The target is a bacterial protein, the transcription regulator AsnC/Lrp ligand binding domain-containing protein.

Target sequence: MQAYVLINLSTTNVADALKKIRGADGVKYAHLVTGLHDIVAFIEADSLKGLRDVIVNGLLSIPDVSKTITMIVVDGE

Starting minibinder: SPAAFPGPGARVLNLVDGRVRSADARPYSPEQMAVIDPIYDEIMTLDAKDPADRKREAKLLRELVRVMQEFDAANAAQ

Here is the predicted structure of the unmutated complex.
């Protein structure tokens, strides 16, 4: 099961935050972006419970991560 | 940079900080959550190592997204 995560940061030190996000278990890749969000990540797990664990325990546990918006592709992707 | 979000025909489940939210990231009403919560809660009981539970999860996820899309359409019409 795969999802895109839009991430907002509470820091201007985006390079360190990106490194921590890329190192989180279940994160396949992450990139800095422009616009309303700071980072887009692609995450993978074996279940919806697993994806929620990556978000809550993997991403939101990082002090500089202030908000996540996740889009899970359920069908046709 | 990753190229794009899922296209307009894609079926997606939206979470904000791990919580089910509408396509515009707003909370559903209590009445709408009363329909969503039982489906979401059953999904959270499933064992990803059990093939029958993986099949059940896929079915429940499709139902959840269908219900959310109906509620999003109803909310947008108001």
């Amino acid at each position: 099961m795969q999802a895109y995560v839009l991430i907002n940061l509470s820091t201007t030190n985006v390079a360190d935050a990106l490194k921590k996000i890329r190192g989180a278990d279940g994160v396949k890749y992450a990139h800095l972006v422009t616009g309303l969000h700071d980072i887009v990540a692609f995450i993978e797990a074996d279940s919806l419970k697993g994806l929620r664990d990556v978000i809550v325990n993997g991403l939101l546990s990082i002090p500089d991560v202030s908000k996540t918006i996740t889009m899970i592709v359920v069908d046709g992707e | 940079s990753p190229a794009a979000f899922p296209g307009p025909g894609a079926r997606v489940l939206n979470l904000v900080d791990g919580r089910v939210r509408s396509a515009d990231a707003r909370p559903y009403s209590p009445e709408q959550m009363a329909v969503i919560d039982p489906i979401y809660d059953e999904i959270m009981t499933l064992d990803a190592k059990d093939p029958a539970d993986r099949k059940r999860e896929a079915k429940l996820l499709r139902e959840l997204v269908r219900v959310m899309q109906e509620f999003d359409a109803a909310n947008a019409a108001q």

All structures and binding outcomes here are computed rather than measured.

How does binding shift, if at all, with Leu13Met/Leu15Tyr/Met44Tyr? The binder's strand residues Leu13 and Leu15 form backbone hydrogen bonds with target Ile72 and Thr70, respectively. Both rest against Ile72, and Leu13 also meets target Leu48. Met44, in the binder's first helix, touches target Leu48, Lys49 and Arg52. Predicted binding drops sharply. No reliable pose emerges; the new side chains may crowd the interface, but their effects cannot be separated.

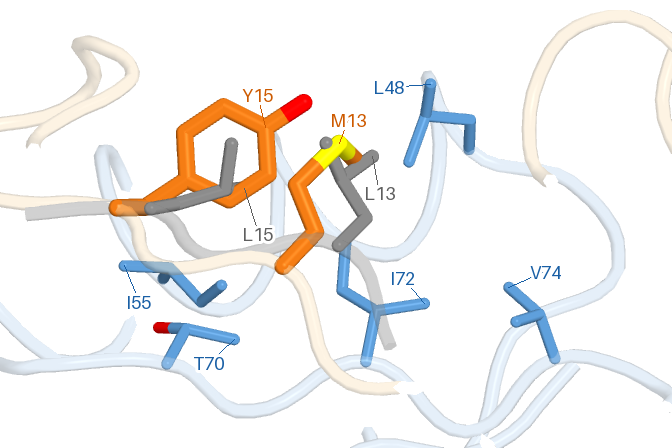
Leu15Tyr and Leu13Met with target Leu48, Thr70 and Ile72, showing old side chains in gray, new ones in orange and target residues in blue. Throughout, dashed lines are the polar contacts of just the one model drawn; the description keeps to bonds found in a majority of the models.

Is the Ala4Tyr/Arg11Val mutant a stronger binder? In the binder's opening loop, Ala4 grazes target Tyr4, while Arg11 bonds to the backbone of target Val74 and forms a salt bridge with Asp75. No, it is predicted to be weaker. The pose moves, Tyr4 of the binder finds no lasting partner, and Val11 only brushes target Thr70. Losing the backbone bond may contribute, though either mutation could be responsible.

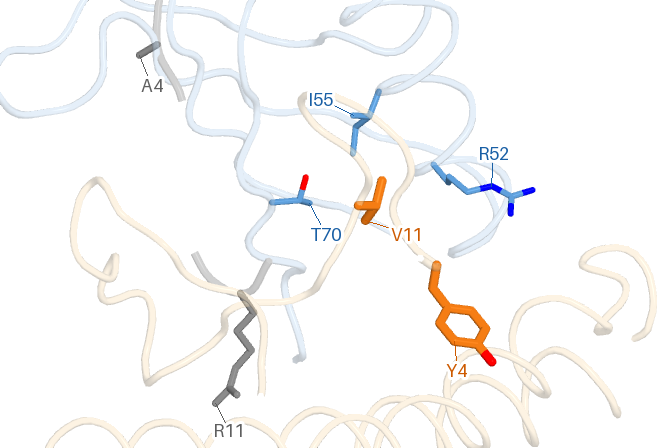
Arg11Val and Ala4Tyr with target Arg52, Ile55 and Thr70, the old binder overlaid on the new pose.

What does Leu13Glu/Asp17Asn do to binding? Binder Leu13 lies against target Leu48 and Ile72, and loop residue Asp17 touches target Leu60 and hydrogen-bonds with Thr68. The pair severely impairs predicted binding, leaving no trustworthy pose. A plausible cause is the cost of burying glutamate's charge among hydrophobic side chains.

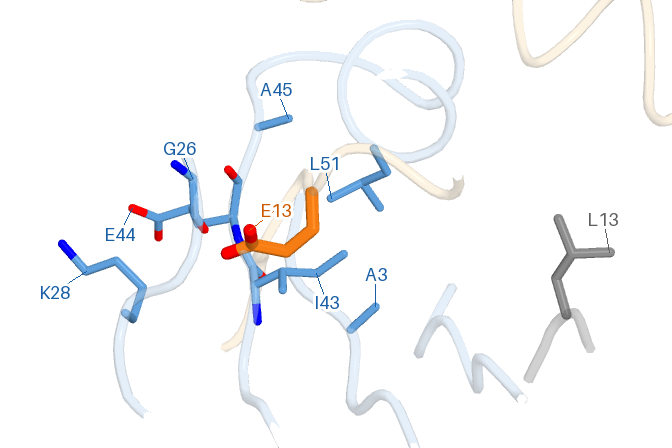
Leu13Glu, overlaid on the earlier pose, with target residues including Lys28, Ile43 and Leu51.

Is Leu13Val/Glu57Ile good or bad news? Besides the strand leucine, this changes Glu57 in the binder's second helix, which touches target Ser47 and hydrogen-bonds to the backbone of Leu48. Bad news: modelled binding suffers greatly. The binder cannot be placed with confidence. Valine has less reach than leucine, and isoleucine's side chain cannot hydrogen-bond, so either loss could matter.

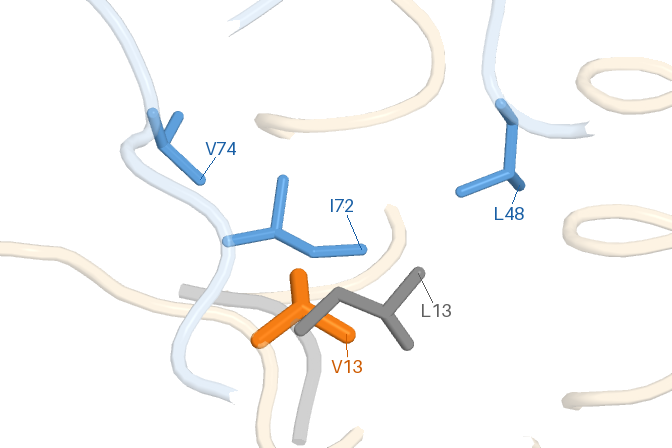
Leu13Val with target Leu48, Ile72 and Val74.

Is Arg11Glu/Leu13Pro better, worse or equivalent? Binder Arg11 pairs with target Asp75, and Leu13 bonds backbone to backbone with target Ile72. Far worse, by prediction, with no dependable pose. Proline lacks the amide hydrogen used in strand pairing and probably disrupts it, while glutamate may repel Asp75.

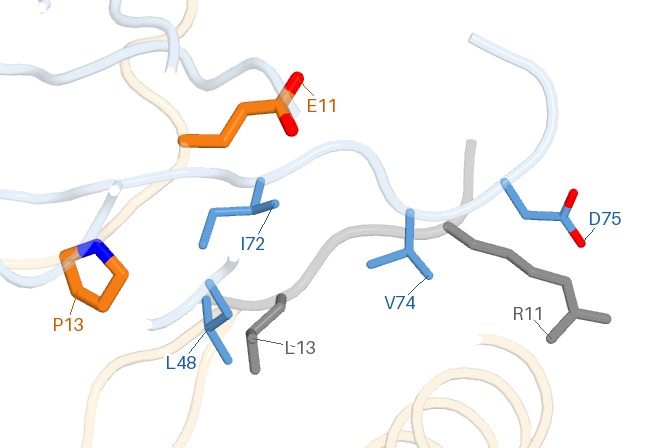
Leu13Pro and Arg11Glu, overlaid on the earlier pose, with target Leu48, Ile72, Val74 and Asp75.

Does binding move with Leu15Met/Val65Ile? Binder Leu15 contacts target Thr70 and Ile72, and Val65, in the second helix, leans on target Val74. Predicted binding hardly moves, so the starting design remains the parent sequence. Both replacements keep those contacts, and binder Asp17 now touches target Lys67. These sites seem to accept similar hydrophobic side chains.

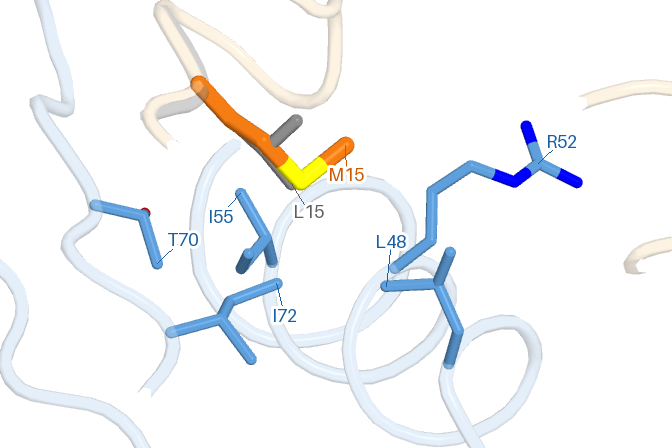
Leu15Met with target Ile55, Thr70 and Ile72.

Does Ala4Gly/Glu57Met make a stronger binder? Binder Ala4 only skims target Tyr4, whereas Glu57 bonds to the backbone of target Leu48. No, it is expected to be much weaker, and no convincing pose appears. Methionine cannot replace the carboxylate's hydrogen bond, the likelier explanation, although glycine may also loosen the loop.

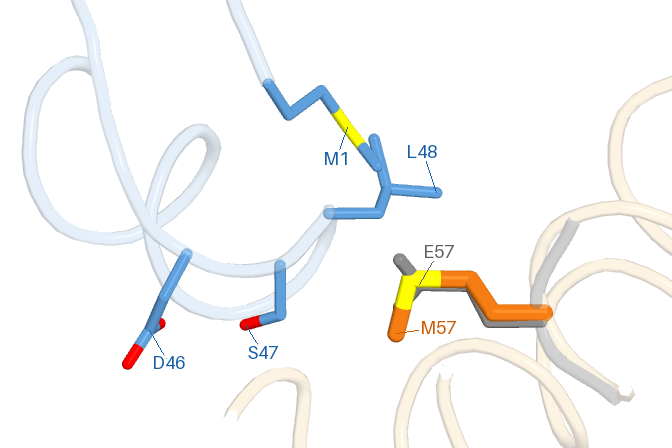
Glu57Met, overlaid on the earlier pose, with target Asp46, Ser47 and Leu48.

What effect does Asn14Leu/Asp17Asn have? On the binder's strand, Asn14 lightly touches target Thr70 and Met71; just beyond, Asp17 contacts target Leu60 and Thr68. It enhances predicted binding, and both mutations enter the parent sequence. Leu14 grazes target Ile69 and Thr70. Asn17 keeps the Thr68 bonds that involve backbone, loses the one between side chains and adds contact with target Lys67, while binder Pro6 reaches target Met71. A less polar, less charged edge may suit this strand, but neither mutation can take sole credit. The result also points toward Leu13Glu as the problem in the earlier mutant containing Asn17.

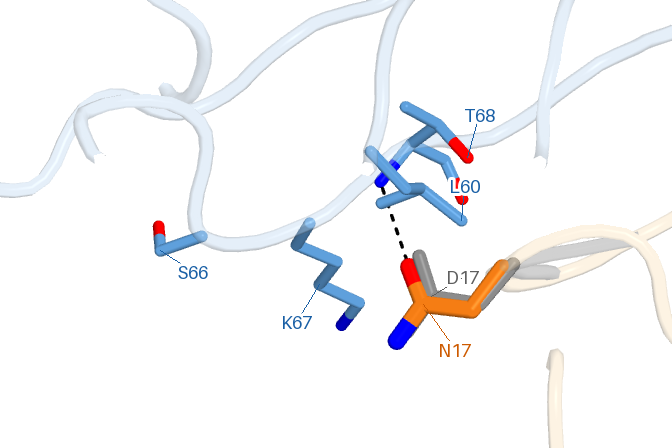
Asp17Asn with target Leu60, Ser66, Lys67 and Thr68.

What news does Tyr40Trp bring? In the parent sequence, Tyr40 of the first helix sits against target Leu48 and Arg52. Good news: computed binding rises, and Trp40 is carried forward. It touches the same two residues, so its larger ring probably covers the leucine and the arginine's long side chain more fully.

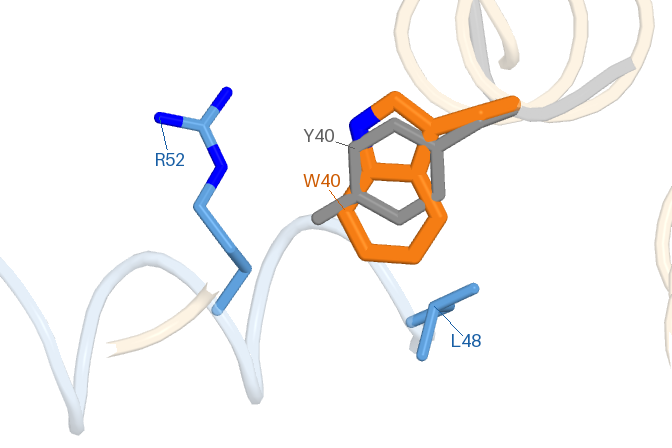
Tyr40Trp with target Leu48 and Arg52.

How does Phe5Glu/Leu13Glu/Met44Arg rate: better, worse or the same? Binder loop residue Phe5 now has no stable contact, Leu13 meets target Leu48 and Ile72, and Met44 meets target Leu48 and Lys49. Much worse, the prediction says, with no credible pose. Charge at position 13 is again suspect, and arginine may be unwelcome beside Lys49.

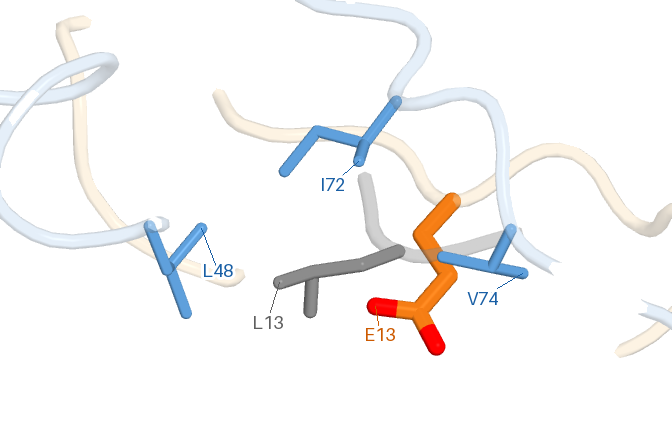
Leu13Glu with target Leu48, Ile72 and Val74.

Which way, if any, does Ala3Val/Leu13Glu/Glu57Ala shift binding? Binder Ala3, in the opening loop, has no regular partner, while Leu13 and Glu57 both engage target Leu48. Steeply downward, as modelled. No pose is reliable, plausibly because a hydrophobic contact and a hydrogen bond are removed together.

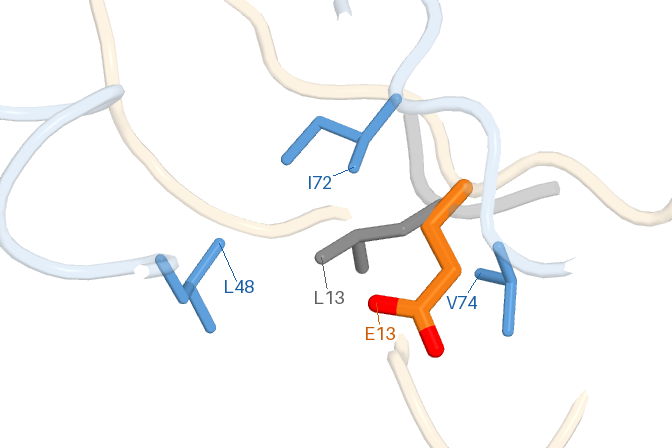
Leu13Glu shown with target Leu48, Ile72 and Val74.

Is the Phe5Leu mutant any stronger? Binder Phe5 touches target Met71 in the starting design but has no consistent contact in the parent sequence. No, it is predicted to bind about as well and is not kept. Leucine finds no steady partner either, which may explain the indifference, and binder Arg11 loses some packing against target Asp75.

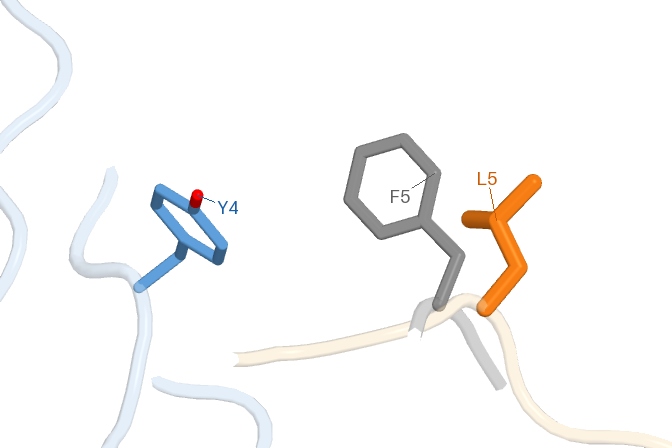
Phe5Leu with target Tyr4.

What happens to binding with Ala3Arg/Ile43Leu/Met68Val? Ile43, in the binder's first helix, touches target Leu48; Ala3 and the second helix's Met68 make no lasting contact. Predicted binding improves, and all three join the parent sequence. Leu43 still meets Leu48, Arg3 and Val68 remain unengaged, and binder Leu13 loses its Leu48 contact. Repacking around Leu48 is possible, but the contacts do not explain the gain.

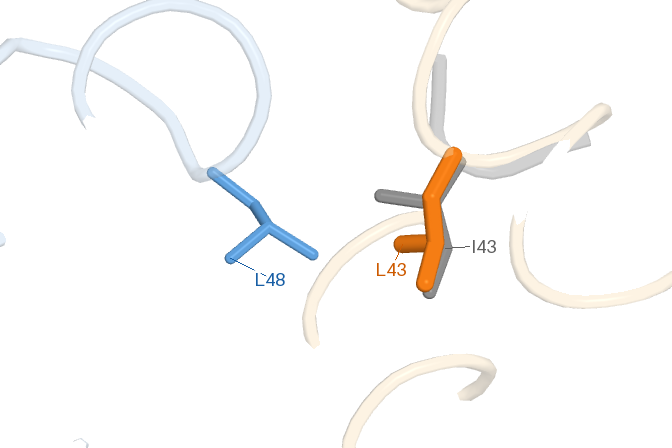
Ile43Leu with target Leu48.

Is Arg11Ala/Glu57Lys welcome or unwelcome news? Binder Arg11 holds target Val74 and Asp75, and Glu57 holds target Ser47 and Leu48. Unwelcome: expected binding falls. Ala11 keeps the backbone bond without the salt bridge, while Lys57 loses the hydrogen bond and merely brushes Ser47. Other contacts rearrange, with binder Gly9 bonding to target Gly76 and binder Ala48 leaving target Asp46. Lysine's inability to stand in as a hydrogen-bond acceptor may be the main cost.

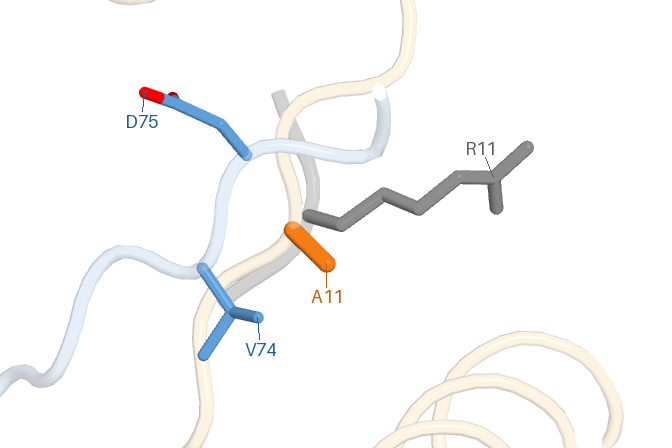
Arg11Ala with target Val74 and Asp75.

Does Val12Leu come out ahead, behind or level? Val12, on the binder's strand, nestles against target Met71 and Val73. Level in predicted binding, so the parent sequence stands. Leucine keeps both contacts, suggesting room for either side chain. Elsewhere, binder Leu61 gains target Leu48 and binder Pro6 loses Met71.

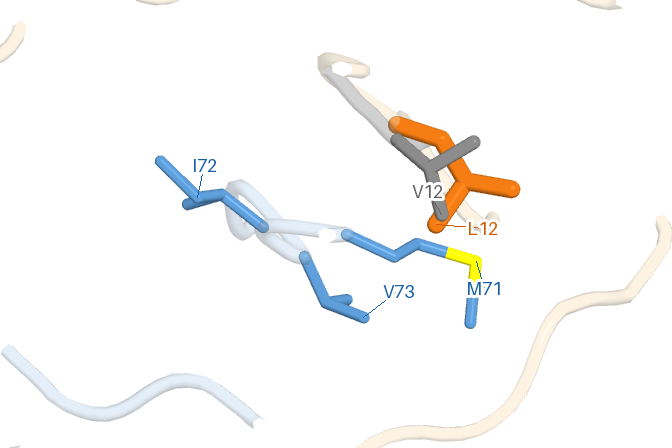
Val12Leu with target Met71, Ile72 and Val73.

How, if at all, does Arg11Pro shift binding? Binder Arg11 supplies the backbone bond to target Val74 and the salt bridge to Asp75. Predicted binding stays about the same, and proline is not adopted. The backbone bond survives, presumably through proline's carbonyl. The salt bridge thus looks dispensable, though new contacts from binder Phe5, Leu15 and Leu61 to target Tyr4, Thr70 and Met1, respectively, may compensate.

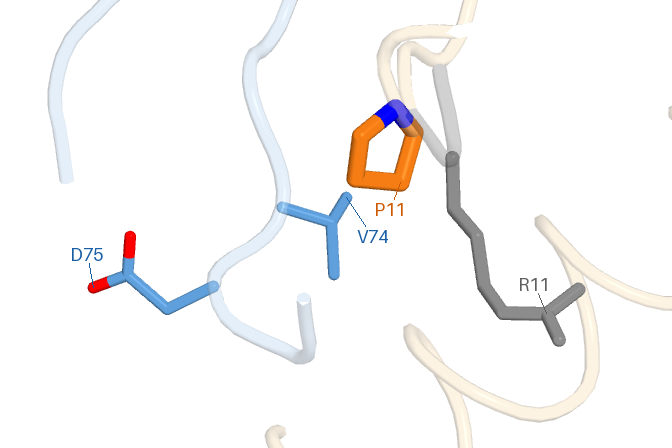
Arg11Pro with target Val74 and Asp75.

The best design carries Ala3Arg/Asn14Leu/Asp17Asn/Tyr40Trp/Ile43Leu/Met68Val. Its interface is confidently modelled, and it is predicted to bind far better than the starting design.

Final sequence: SPRAFPGPGARVLLLVNGRVRSADARPYSPEQMAVIDPIWDELMTLDAKDPADRKREAKLLRELVRVVQEFDAANAAQ

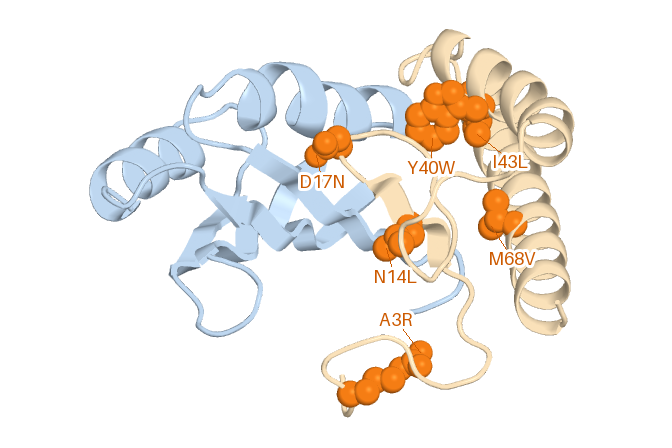
The final complex, with the target in pale blue, the binder in pale orange and mutated side chains as orange spheres.

So what does this target want? The predictions favor an extended binder segment whose positions 11, 13, 15 and 17 bond to the backbone of target Val74, Ile72, Thr70 and Thr68. They favor leucine at 13, hydrophobic side chains at 12 and 15, and Leu14 together with Asn17. From the binder's helices, they favor hydrophobic cover for target Leu48 at 40, 43 and 44, with tryptophan at 40 the one individually isolated gain. Glutamate at 57 supplies a hydrogen bond to that leucine's backbone, and aliphatic residues at 61 and 65 meet target Val74.

The predictions tolerate leucine at binder position 5 and proline at 11, but argue against replacing Leu13 or Glu57. Neither is changed alone, yet every mutant that alters either is predicted to bind worse.